# Shaping a minibinder against a DUF29 protein

The target is a DUF29 domain-containing protein from Cyanophyceae, possibly one domain of it.

Target sequence: MEDLAKNEKRRVRSLLEQIIRHLLLYQYWDLEKQRNTNHCAAEIISFRNQVNEDLSANLRNYLEKNFSIIYSNGLDYVKAKTDLTDLPELCPYTLEQILDKNWLP

Starting binder: QTILQKLEIAEPQRESLYDEYEKTKKIAKQNPSKKLKKKLKRLKKEANKLQLIIFALDRLRRERKKKKNKNKKHKKKKKKKKKKQ

Modelled complex:
């Protein structure tokens, strides 16, 4: 039971990091890359569907407790992938925005 | 003070801390100092603390809304039972 909860936490954390990565790429990466914004938005929709499917109150609390670390990991990935230099160090999105199927920056 | 009123105070405070952090970070990048690094650590700690408070307030708001809906369902069940009698 504890190991199953660990796996669910790992899964929702990974999904949230994926959403954050794609939100940052969608909002901040280069106008030329924004011609692929439909692909980025589709990935965000897919990850949102997956995380919202499994999101319990306990898993939401876990994401909230670890929110700063999860954002930091997503930010580090985008910094490594791109040449972007002025990305926000503190998450510019609320958790509600990240999970909202109808919201994009 | 209601939950919504507390959120209306806390959310602009968080944004103010975020703005001060980013402003201080730009200054520290150009002119690093021990004082500025200390300020950045303090601002980040305060912003994270406030974010946790906002998460707790949002949870209380959602729980209050669920309780309200549950009470409406209970009232409907009591009305239906009385009509049947």
């Amino acid at each position: 039971m504890e190991d199953l909860a660990k796996n669910e936490k790992r899964r929702v954390r990974s999904l949230l990091e994926q959403i954050i990565r794609h939100l940052l790429l969608y909002q901040y990466w280069d106008l030329e890359k924004q011609r692929n914004t439909n692909h980025c938005a589709a990935e965000i929709i897919s990850f949102r569907n997956q995380v919202n499917e499994d999101l319990s109150a306990n898993l939401r609390n876990y994401l909230e407790k670890n929110f700063s670390i999860i954002y930091s990991n997503g930010l580090d990935y985008v910094k490594a992938k791109t040449d972007l230099t002025d990305l926000p160090e503190l998450c510019p999105y609320t958790l509600e925005q990240i999970l909202d199927k109808n919201w994009l920056p | 003070q209601t939950i919504l009123q507390k959120l209306e105070i806390a959310e602009p405070q968080r944004e103010s801390l975020y703005d001060e952090y980013e402003k201080t970070k730009k200054i520290a990048k150009q002119n690093p100092s021990k004082k500025l690094k200390k300020k950045l650590k303090r601002l980040k700690k305060e912003a994270n603390k406030l974010q946790l408070i906002i998460f707790a307030l949002d949870r209380l708001r959602r729980e209050r809304k669920k309780k309200k809906n549950k009470n409406k369902k209970h009232k409907k069940k009591k009305k239906k039972k009385k009509k049947k009698q």

All structures and binding outcomes here are computed, and none has been tested by experiment.

## Polar and aromatic contacts on both binder helices

Round 1. Binder Lys25 forms a salt bridge with target Glu89, while binder Phe55 rests against target Glu64, Phe67 and Leu95. What does K25M + F55Y do to binding?

Result: Predicted binding becomes much weaker, and the variant has no reliable placement. Methionine gives up a charge and tyrosine brings a hydroxyl to a partly oily patch; either could be responsible.

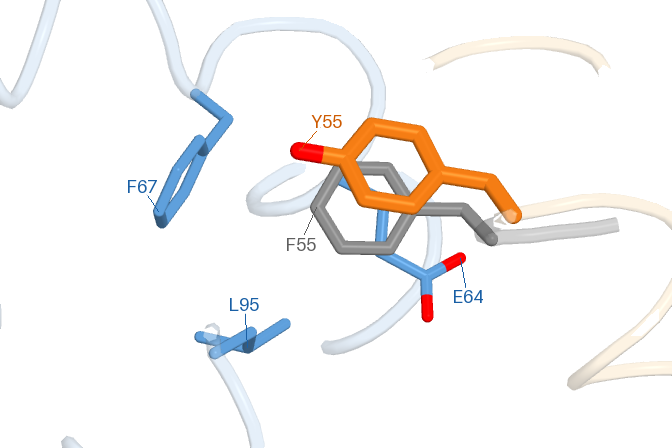
F55Y is laid onto the earlier design's pose by target Glu64, Phe67 and Leu95, with the old side chain gray, the new one orange and target residues blue. The close-ups each come from a single predicted structure, whose polar contacts are dashed; the discussion ignores those that don't recur across predictions.

Round 2. Binder Asp58 sits near the like charge of target Glu96. Does D58F hurt?

Result: Yes, it hurts predicted binding, and the model cannot settle on a pose. Removing a repulsion sounds helpful, but a bulky, oily ring may suit this charged spot less well.

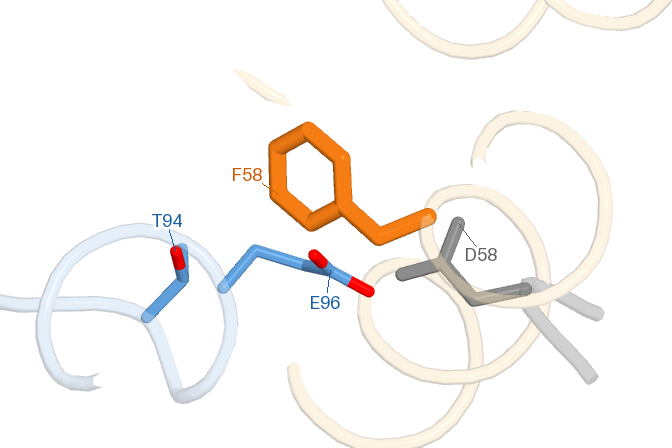
D58F is shown with target Thr94 and Glu96.

Round 3. Binder Arg61 pairs with target Glu96, binder Arg14 grazes target Thr94, and binder Thr2 and Pro12 make no lasting contact. Would T2S + P12A + R14L + R61K improve on the working design?

Result: No, it is a predicted setback, with no dependable pose. Lysine keeps the charge but may not reproduce arginine's reach, though any of these replacements could share the blame.

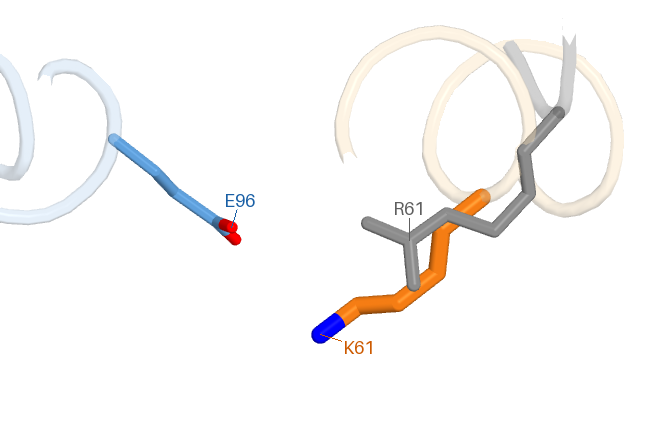
R61K is shown with target Glu96.

Round 4. Binder Glu22 hydrogen-bonds to the backbone of target Glu89. Should E22N be avoided?

Result: Here, yes: predicted binding drops sharply and the placement becomes uncertain. Asparagine is shorter and uncharged, so it may miss a bond that this particular design depends on.

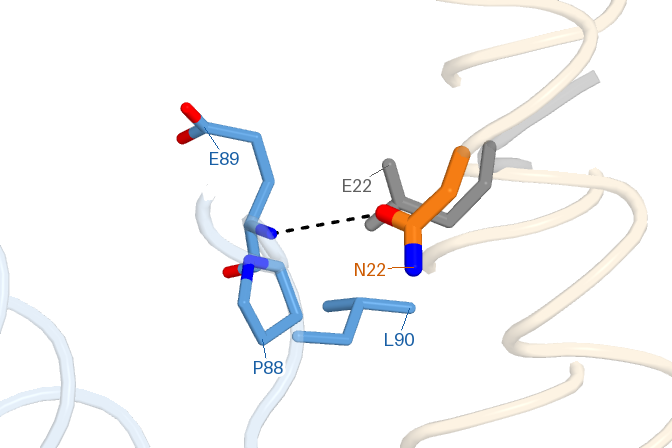
E22N is shown with target Pro88, Glu89 and Leu90.

Round 5. Binder Tyr21 lies against target Glu89 and Leu90, and binder Phe55 against target Glu64, Phe67 and Leu95. Would Y21W + F55R hurt how the binder sticks?

Result: Yes, it is predicted to hurt badly, leaving no convincing pose. Tryptophan may crowd the target's loop, or arginine's charge may sit poorly beside target Phe67 and Leu95.

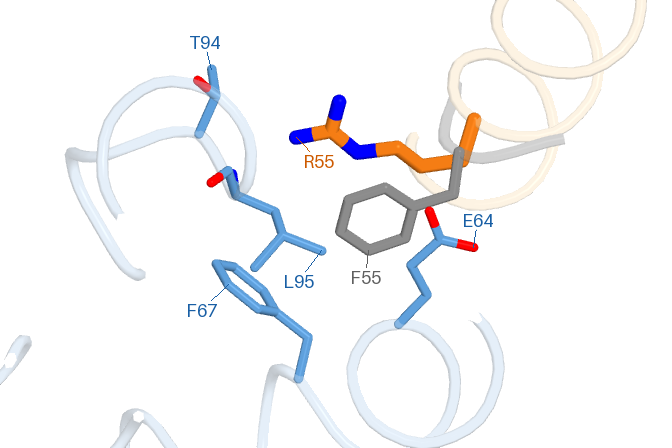
F55R is laid onto the earlier design's pose by target Glu64, Phe67, Thr94 and Leu95.

## The basic side chains of the second helix

Round 6. Binder Lys44 leans on target Leu90, and binder Arg61 bridges to target Glu96. What consequence does K44Q + R61N have?

Result: Modelled binding becomes far weaker, with no trustworthy pose. Both replacements shorten a side chain and remove a positive charge, which plausibly matters against this acidic surface.

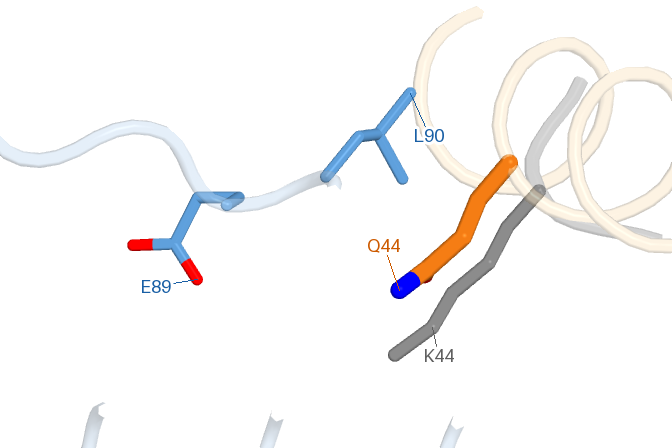
K44Q is shown with target Glu89 and Leu90.

Round 7. Binder Arg59 and Arg62 both form salt bridges with target Glu64. Arg59 also hydrogen-bonds to target Asn61, while Arg62 presses against the like-charged target Arg60. Does R59H + R62F hurt?

Result: Yes, predicted binding suffers, and no clear placement emerges. Losing the positive partners of target Glu64 probably outweighs any relief near target Arg60. The working design is still the starting binder.

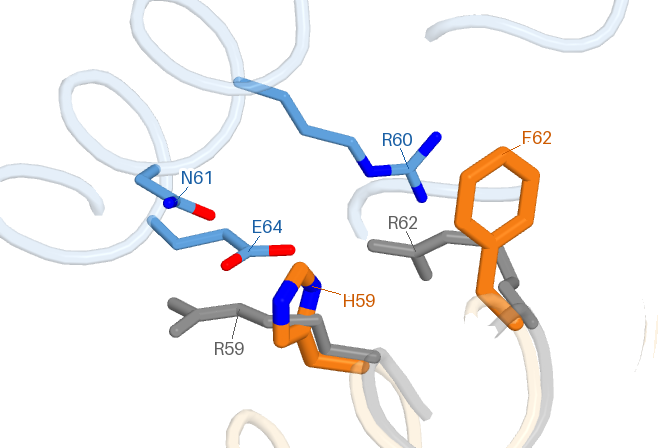
R59H + R62F is laid onto the earlier design's pose by target Arg60, Asn61 and Glu64.

## The first helix and the target's loop

Round 8. Binder Lys23 has no regular partner, and binder Lys25 pairs with target Glu89. Would K23E + K25R be a step up?

Result: Yes, it is a predicted improvement and becomes the working design. Arg25 still lies against target Glu89, now without the salt bridge, and hydrogen-bonds to the backbone of target Leu87. Glu23 makes no steady contact. Arginine's longer reach is a plausible cause, although it is not tested alone.

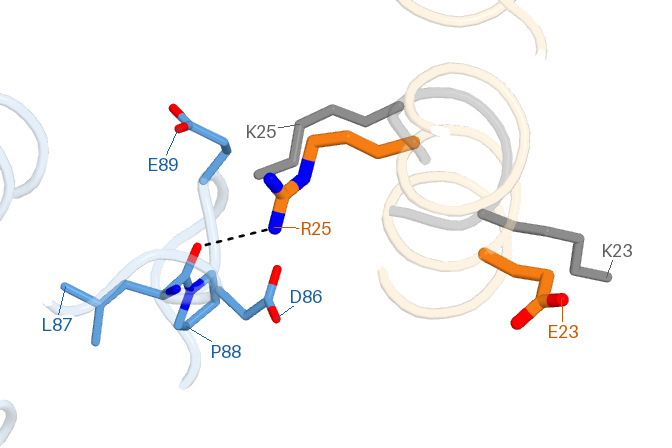
K25R and K23E are shown with target Asp86, Leu87, Pro88 and Glu89.

Round 9. Binder Tyr18 sits against target Leu90. Should Y18V be avoided?

Result: No, it boosts predicted binding and is kept. Val18 still touches target Leu90. Binder Arg14 gains a hydrogen bond to the backbone of target Cys91, while binder Tyr21 gains a hydrogen bond and Arg25 a salt bridge to target Glu89. The smaller side chain probably lets the helix settle closer to the loop.

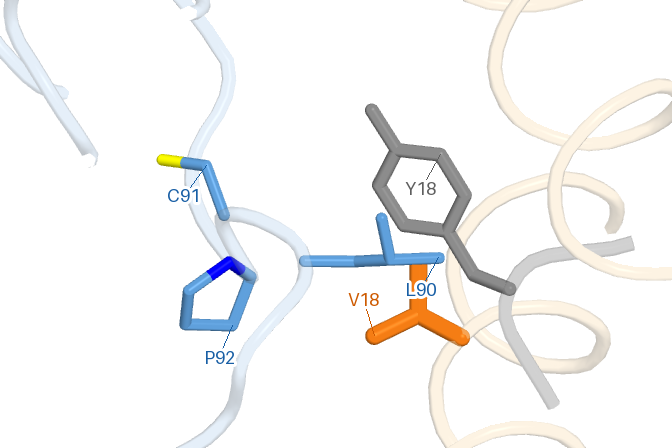
Y18V is shown with target Leu90, Cys91 and Pro92.

Round 10. Binder Glu22 now touches target Pro88 and hydrogen-bonds to the backbone of target Glu89 and Leu90. Binder Arg61 still pairs with target Glu96. Would E22K + R61H hurt the binder's grip?

Result: Yes, it is expected to hurt severely. Neither new residue holds a contact, and binder Tyr21 loses its bond to target Glu89. Lysine cannot accept hydrogen bonds from backbone amides, and histidine is short and mostly neutral, so both ends of the interface may loosen together.

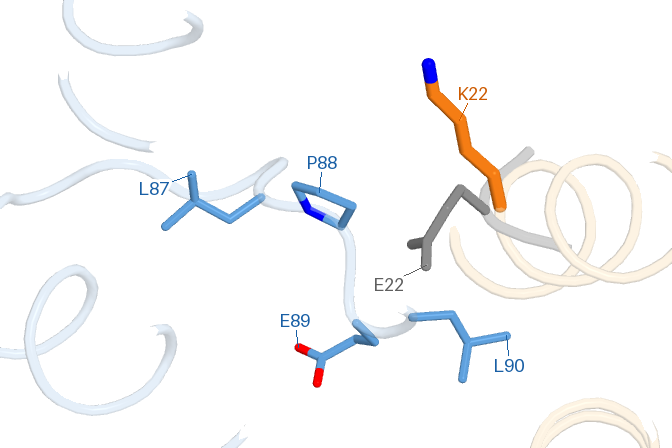
E22K is shown with target Leu87, Pro88, Glu89 and Leu90.

Round 11. Binder Arg14 bonds to the backbone of target Cys91. Binder Tyr21 bonds to target Glu89 and rests on it and Leu90. What follows from R14L + Y21H?

Result: Predicted binding becomes stronger, and both replacements are carried forward. Leu14 only brushes target Cys91 to Thr94, and His21 keeps the packing without the hydrogen bond. Elsewhere, binder Val18 reaches target Pro88, binder Lys26 pairs with target Asp86, and binder Gln51 bonds to the backbone of target Tyr93.

Binder Glu22 loses its bond to target Leu90, binder Arg61 loses target Glu96, and binder Arg62 switches from target Glu64 to Glu96. Smaller side chains may allow a better overall seating. R14L also appears in the losing variant of round 3, so its company may matter.

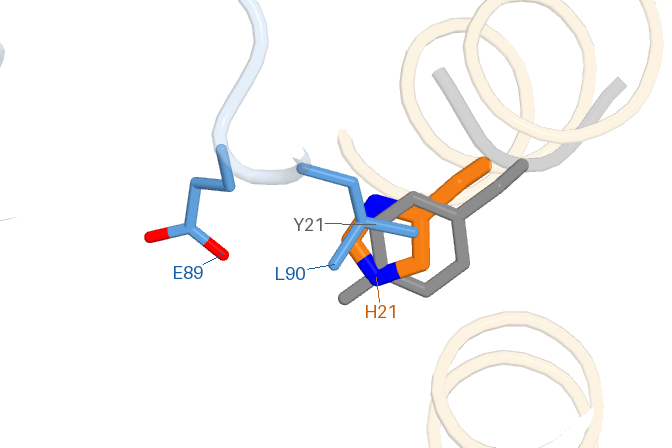
Y21H is shown with target Glu89 and Leu90.

Round 12. Binder His21 lies on target Glu89 and Leu90, and binder Arg25 touches target Glu89 and bonds to the backbone of target Leu87. Does H21Y + R25K hurt?

Result: Yes, predicted binding falls steeply. Tyr21 regains its hydrogen bond, binder Lys25 and Lys44 pair with target Glu89, and the earlier bridges of binder Arg61 and Arg62 return, with Arg62 leaving target Glu96. Yet the contacts with target Asp86, Leu87 and Pro88 made by binder positions 26, 25 and 18 disappear. Holding that stretch of loop may matter more than adding salt bridges.

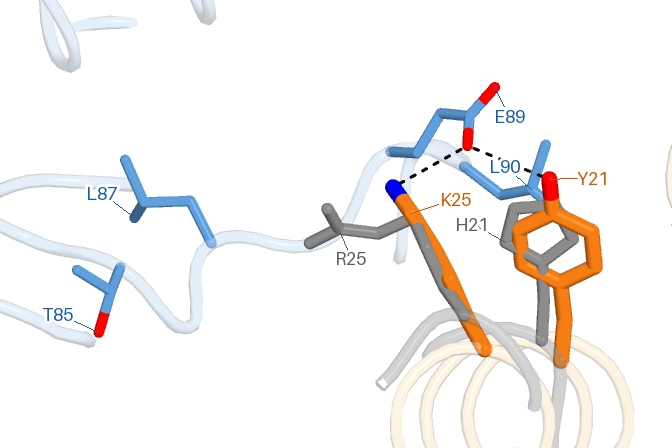
H21Y + R25K is shown with target Thr85, Leu87, Glu89 and Leu90.

Round 13. Binder Asp19 has no stable contact, while binder Glu22 touches target Pro88 and bonds to the backbone of target Glu89. Would D19N + E22N improve the working design?

Result: No, the prediction is a lateral move, and it is not adopted. Asn19 stays unengaged. Asn22 keeps target Pro88 and bonds to the backbone of target Asp86, against which binder Lys26 now also packs. That substitute bond, or a better-anchored loop, may explain why E22N is tolerated here but not in round 4.

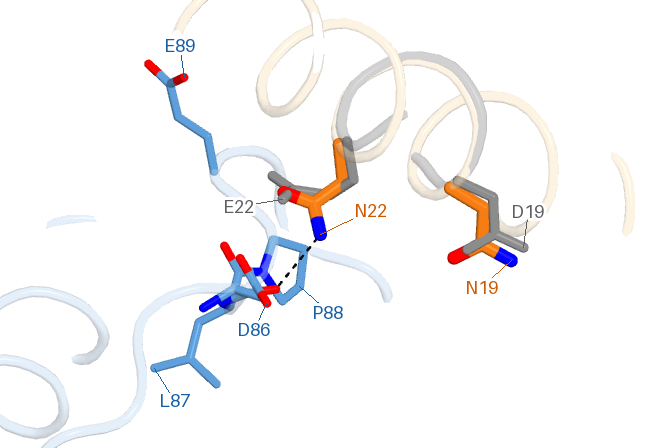
E22N and D19N are shown with target Asp86, Leu87, Pro88 and Glu89.

## The patch around target Phe67

Round 14. Binder Glu22 holds the loop at target Pro88 and Glu89, and binder Phe55 covers target Glu64, Phe67 and Leu95. Should E22A + F55A be avoided?

Result: Not necessarily; it is predicted to be about neutral, and the working design stays. Ala22 loses its contacts and Ala55 reaches only target Glu64. Binder Val18, Arg25 and Lys26 let go of target Pro88, Leu87 and Asp86, and Arg25 nears the like-charged target Lys79. Binder Gln51 gains a bond to the backbone of target Cys91. The contacts do not explain so mild an outcome, which tempers the reading of round 12.

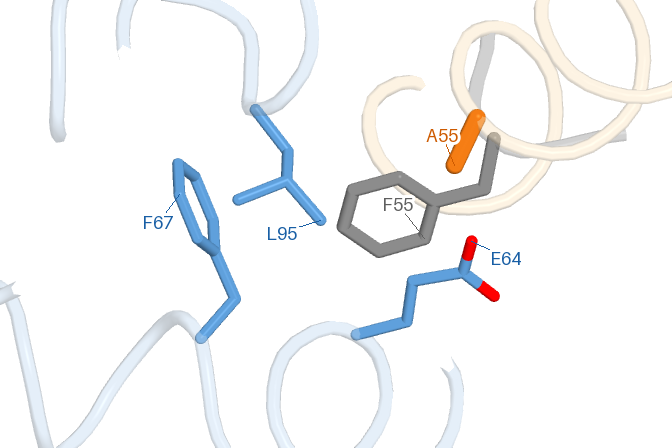
F55A is shown with target Glu64, Phe67 and Leu95.

Round 15. Binder Phe55 occupies that same patch, and binder Arg62 rests against target Arg60 while pairing with target Glu96. Would F55Y + R62K hurt how the binder sticks?

Result: Yes, it is predicted to hurt a great deal. Tyr55 touches only target Glu64. Lys62 keeps the salt bridge and the repulsion but no longer packs against target Arg60, and binder Val18 loses target Pro88. Since alanine is tolerated at 55, lost packing there seems an insufficient reason; the hydroxyl may fit poorly, or lysine may be at fault.

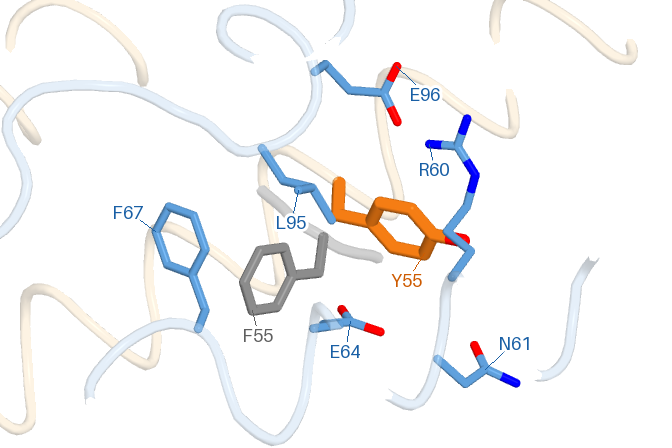
F55Y is shown with target Arg60, Asn61, Glu64, Phe67, Leu95 and Glu96.

Round 16. Binder Glu11 skims target Thr94 and Gln97, binder Phe55 meets target Glu64, Phe67 and Leu95, and binder Lys49 and Lys72 lack steady partners. What is the effect of E11I + K49Q + F55M + K72G?

Result: Modelled binding becomes stronger, and all four replacements are kept. Ile11 settles against target Thr94, Met55 touches target Glu64 and Phe67, and binder Gln51 adds a bond to the backbone of target Cys91. Gln49 and Gly72 remain unengaged. New nonpolar packing and methionine's flexibility may both help, but neither is isolated.

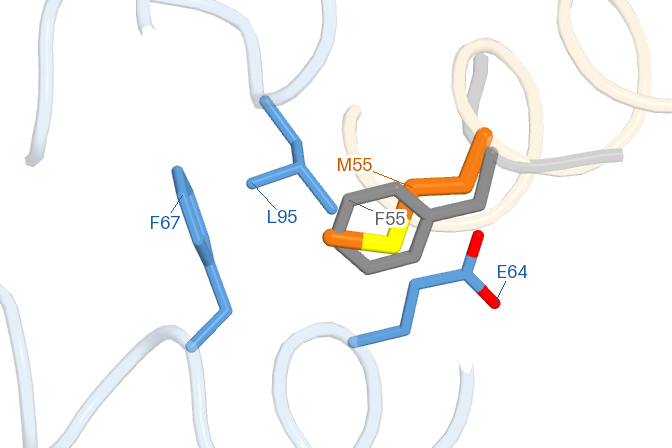
F55M is shown with target Glu64, Phe67 and Leu95.

## What this target wants

The best design comes from round 16 and carries E11I + R14L + Y18V + Y21H + K23E + K25R + K49Q + F55M + K72G. Its predicted binding is far better than the starting binder's, and its interface is modelled with confidence.

Final binder: QTILQKLEIAIPQLESLVDEHEETRKIAKQNPSKKLKKKLKRLKKEANQLQLIIMALDRLRRERKKKKNKNGKHKKKKKKKKKKQ

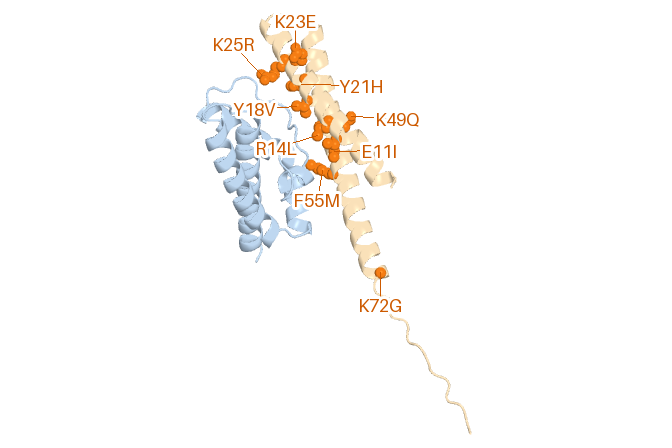
The final complex shows the target in pale blue and the binder in pale orange, with side chains that differ from the start as orange spheres.

Along the target's loop from Asp86 to Thr94, the predictions favor compact packing and backbone hydrogen bonds. Binder Val18, the only improvement tested alone, meets target Leu90 and Pro92, with binder His21 and Lys44 also on Leu90. Binder Ile11 and Ile54 cover target Thr94. Binder Glu22, Arg25 and Gln51 bond to the loop's backbone, although position 22 becomes more forgiving in later designs.

The predictions also favor positive side chains opposite the target's acids: binder Arg25 at Glu89, Lys26 at Asp86, Arg59 at Glu64 and Arg62 at Glu96. Beside target Phe67, they favor a nonpolar side chain at binder position 55, such as methionine.

They disfavor tyrosine at binder position 18 and phenylalanine at 58, even though Asp58 faces a like charge. Variants with tyrosine or arginine at 55, tryptophan at 21, lysine at 22, or replacements of Arg59, Arg61 or Arg62 also fare poorly, but always alongside other changes, so those warnings are less certain.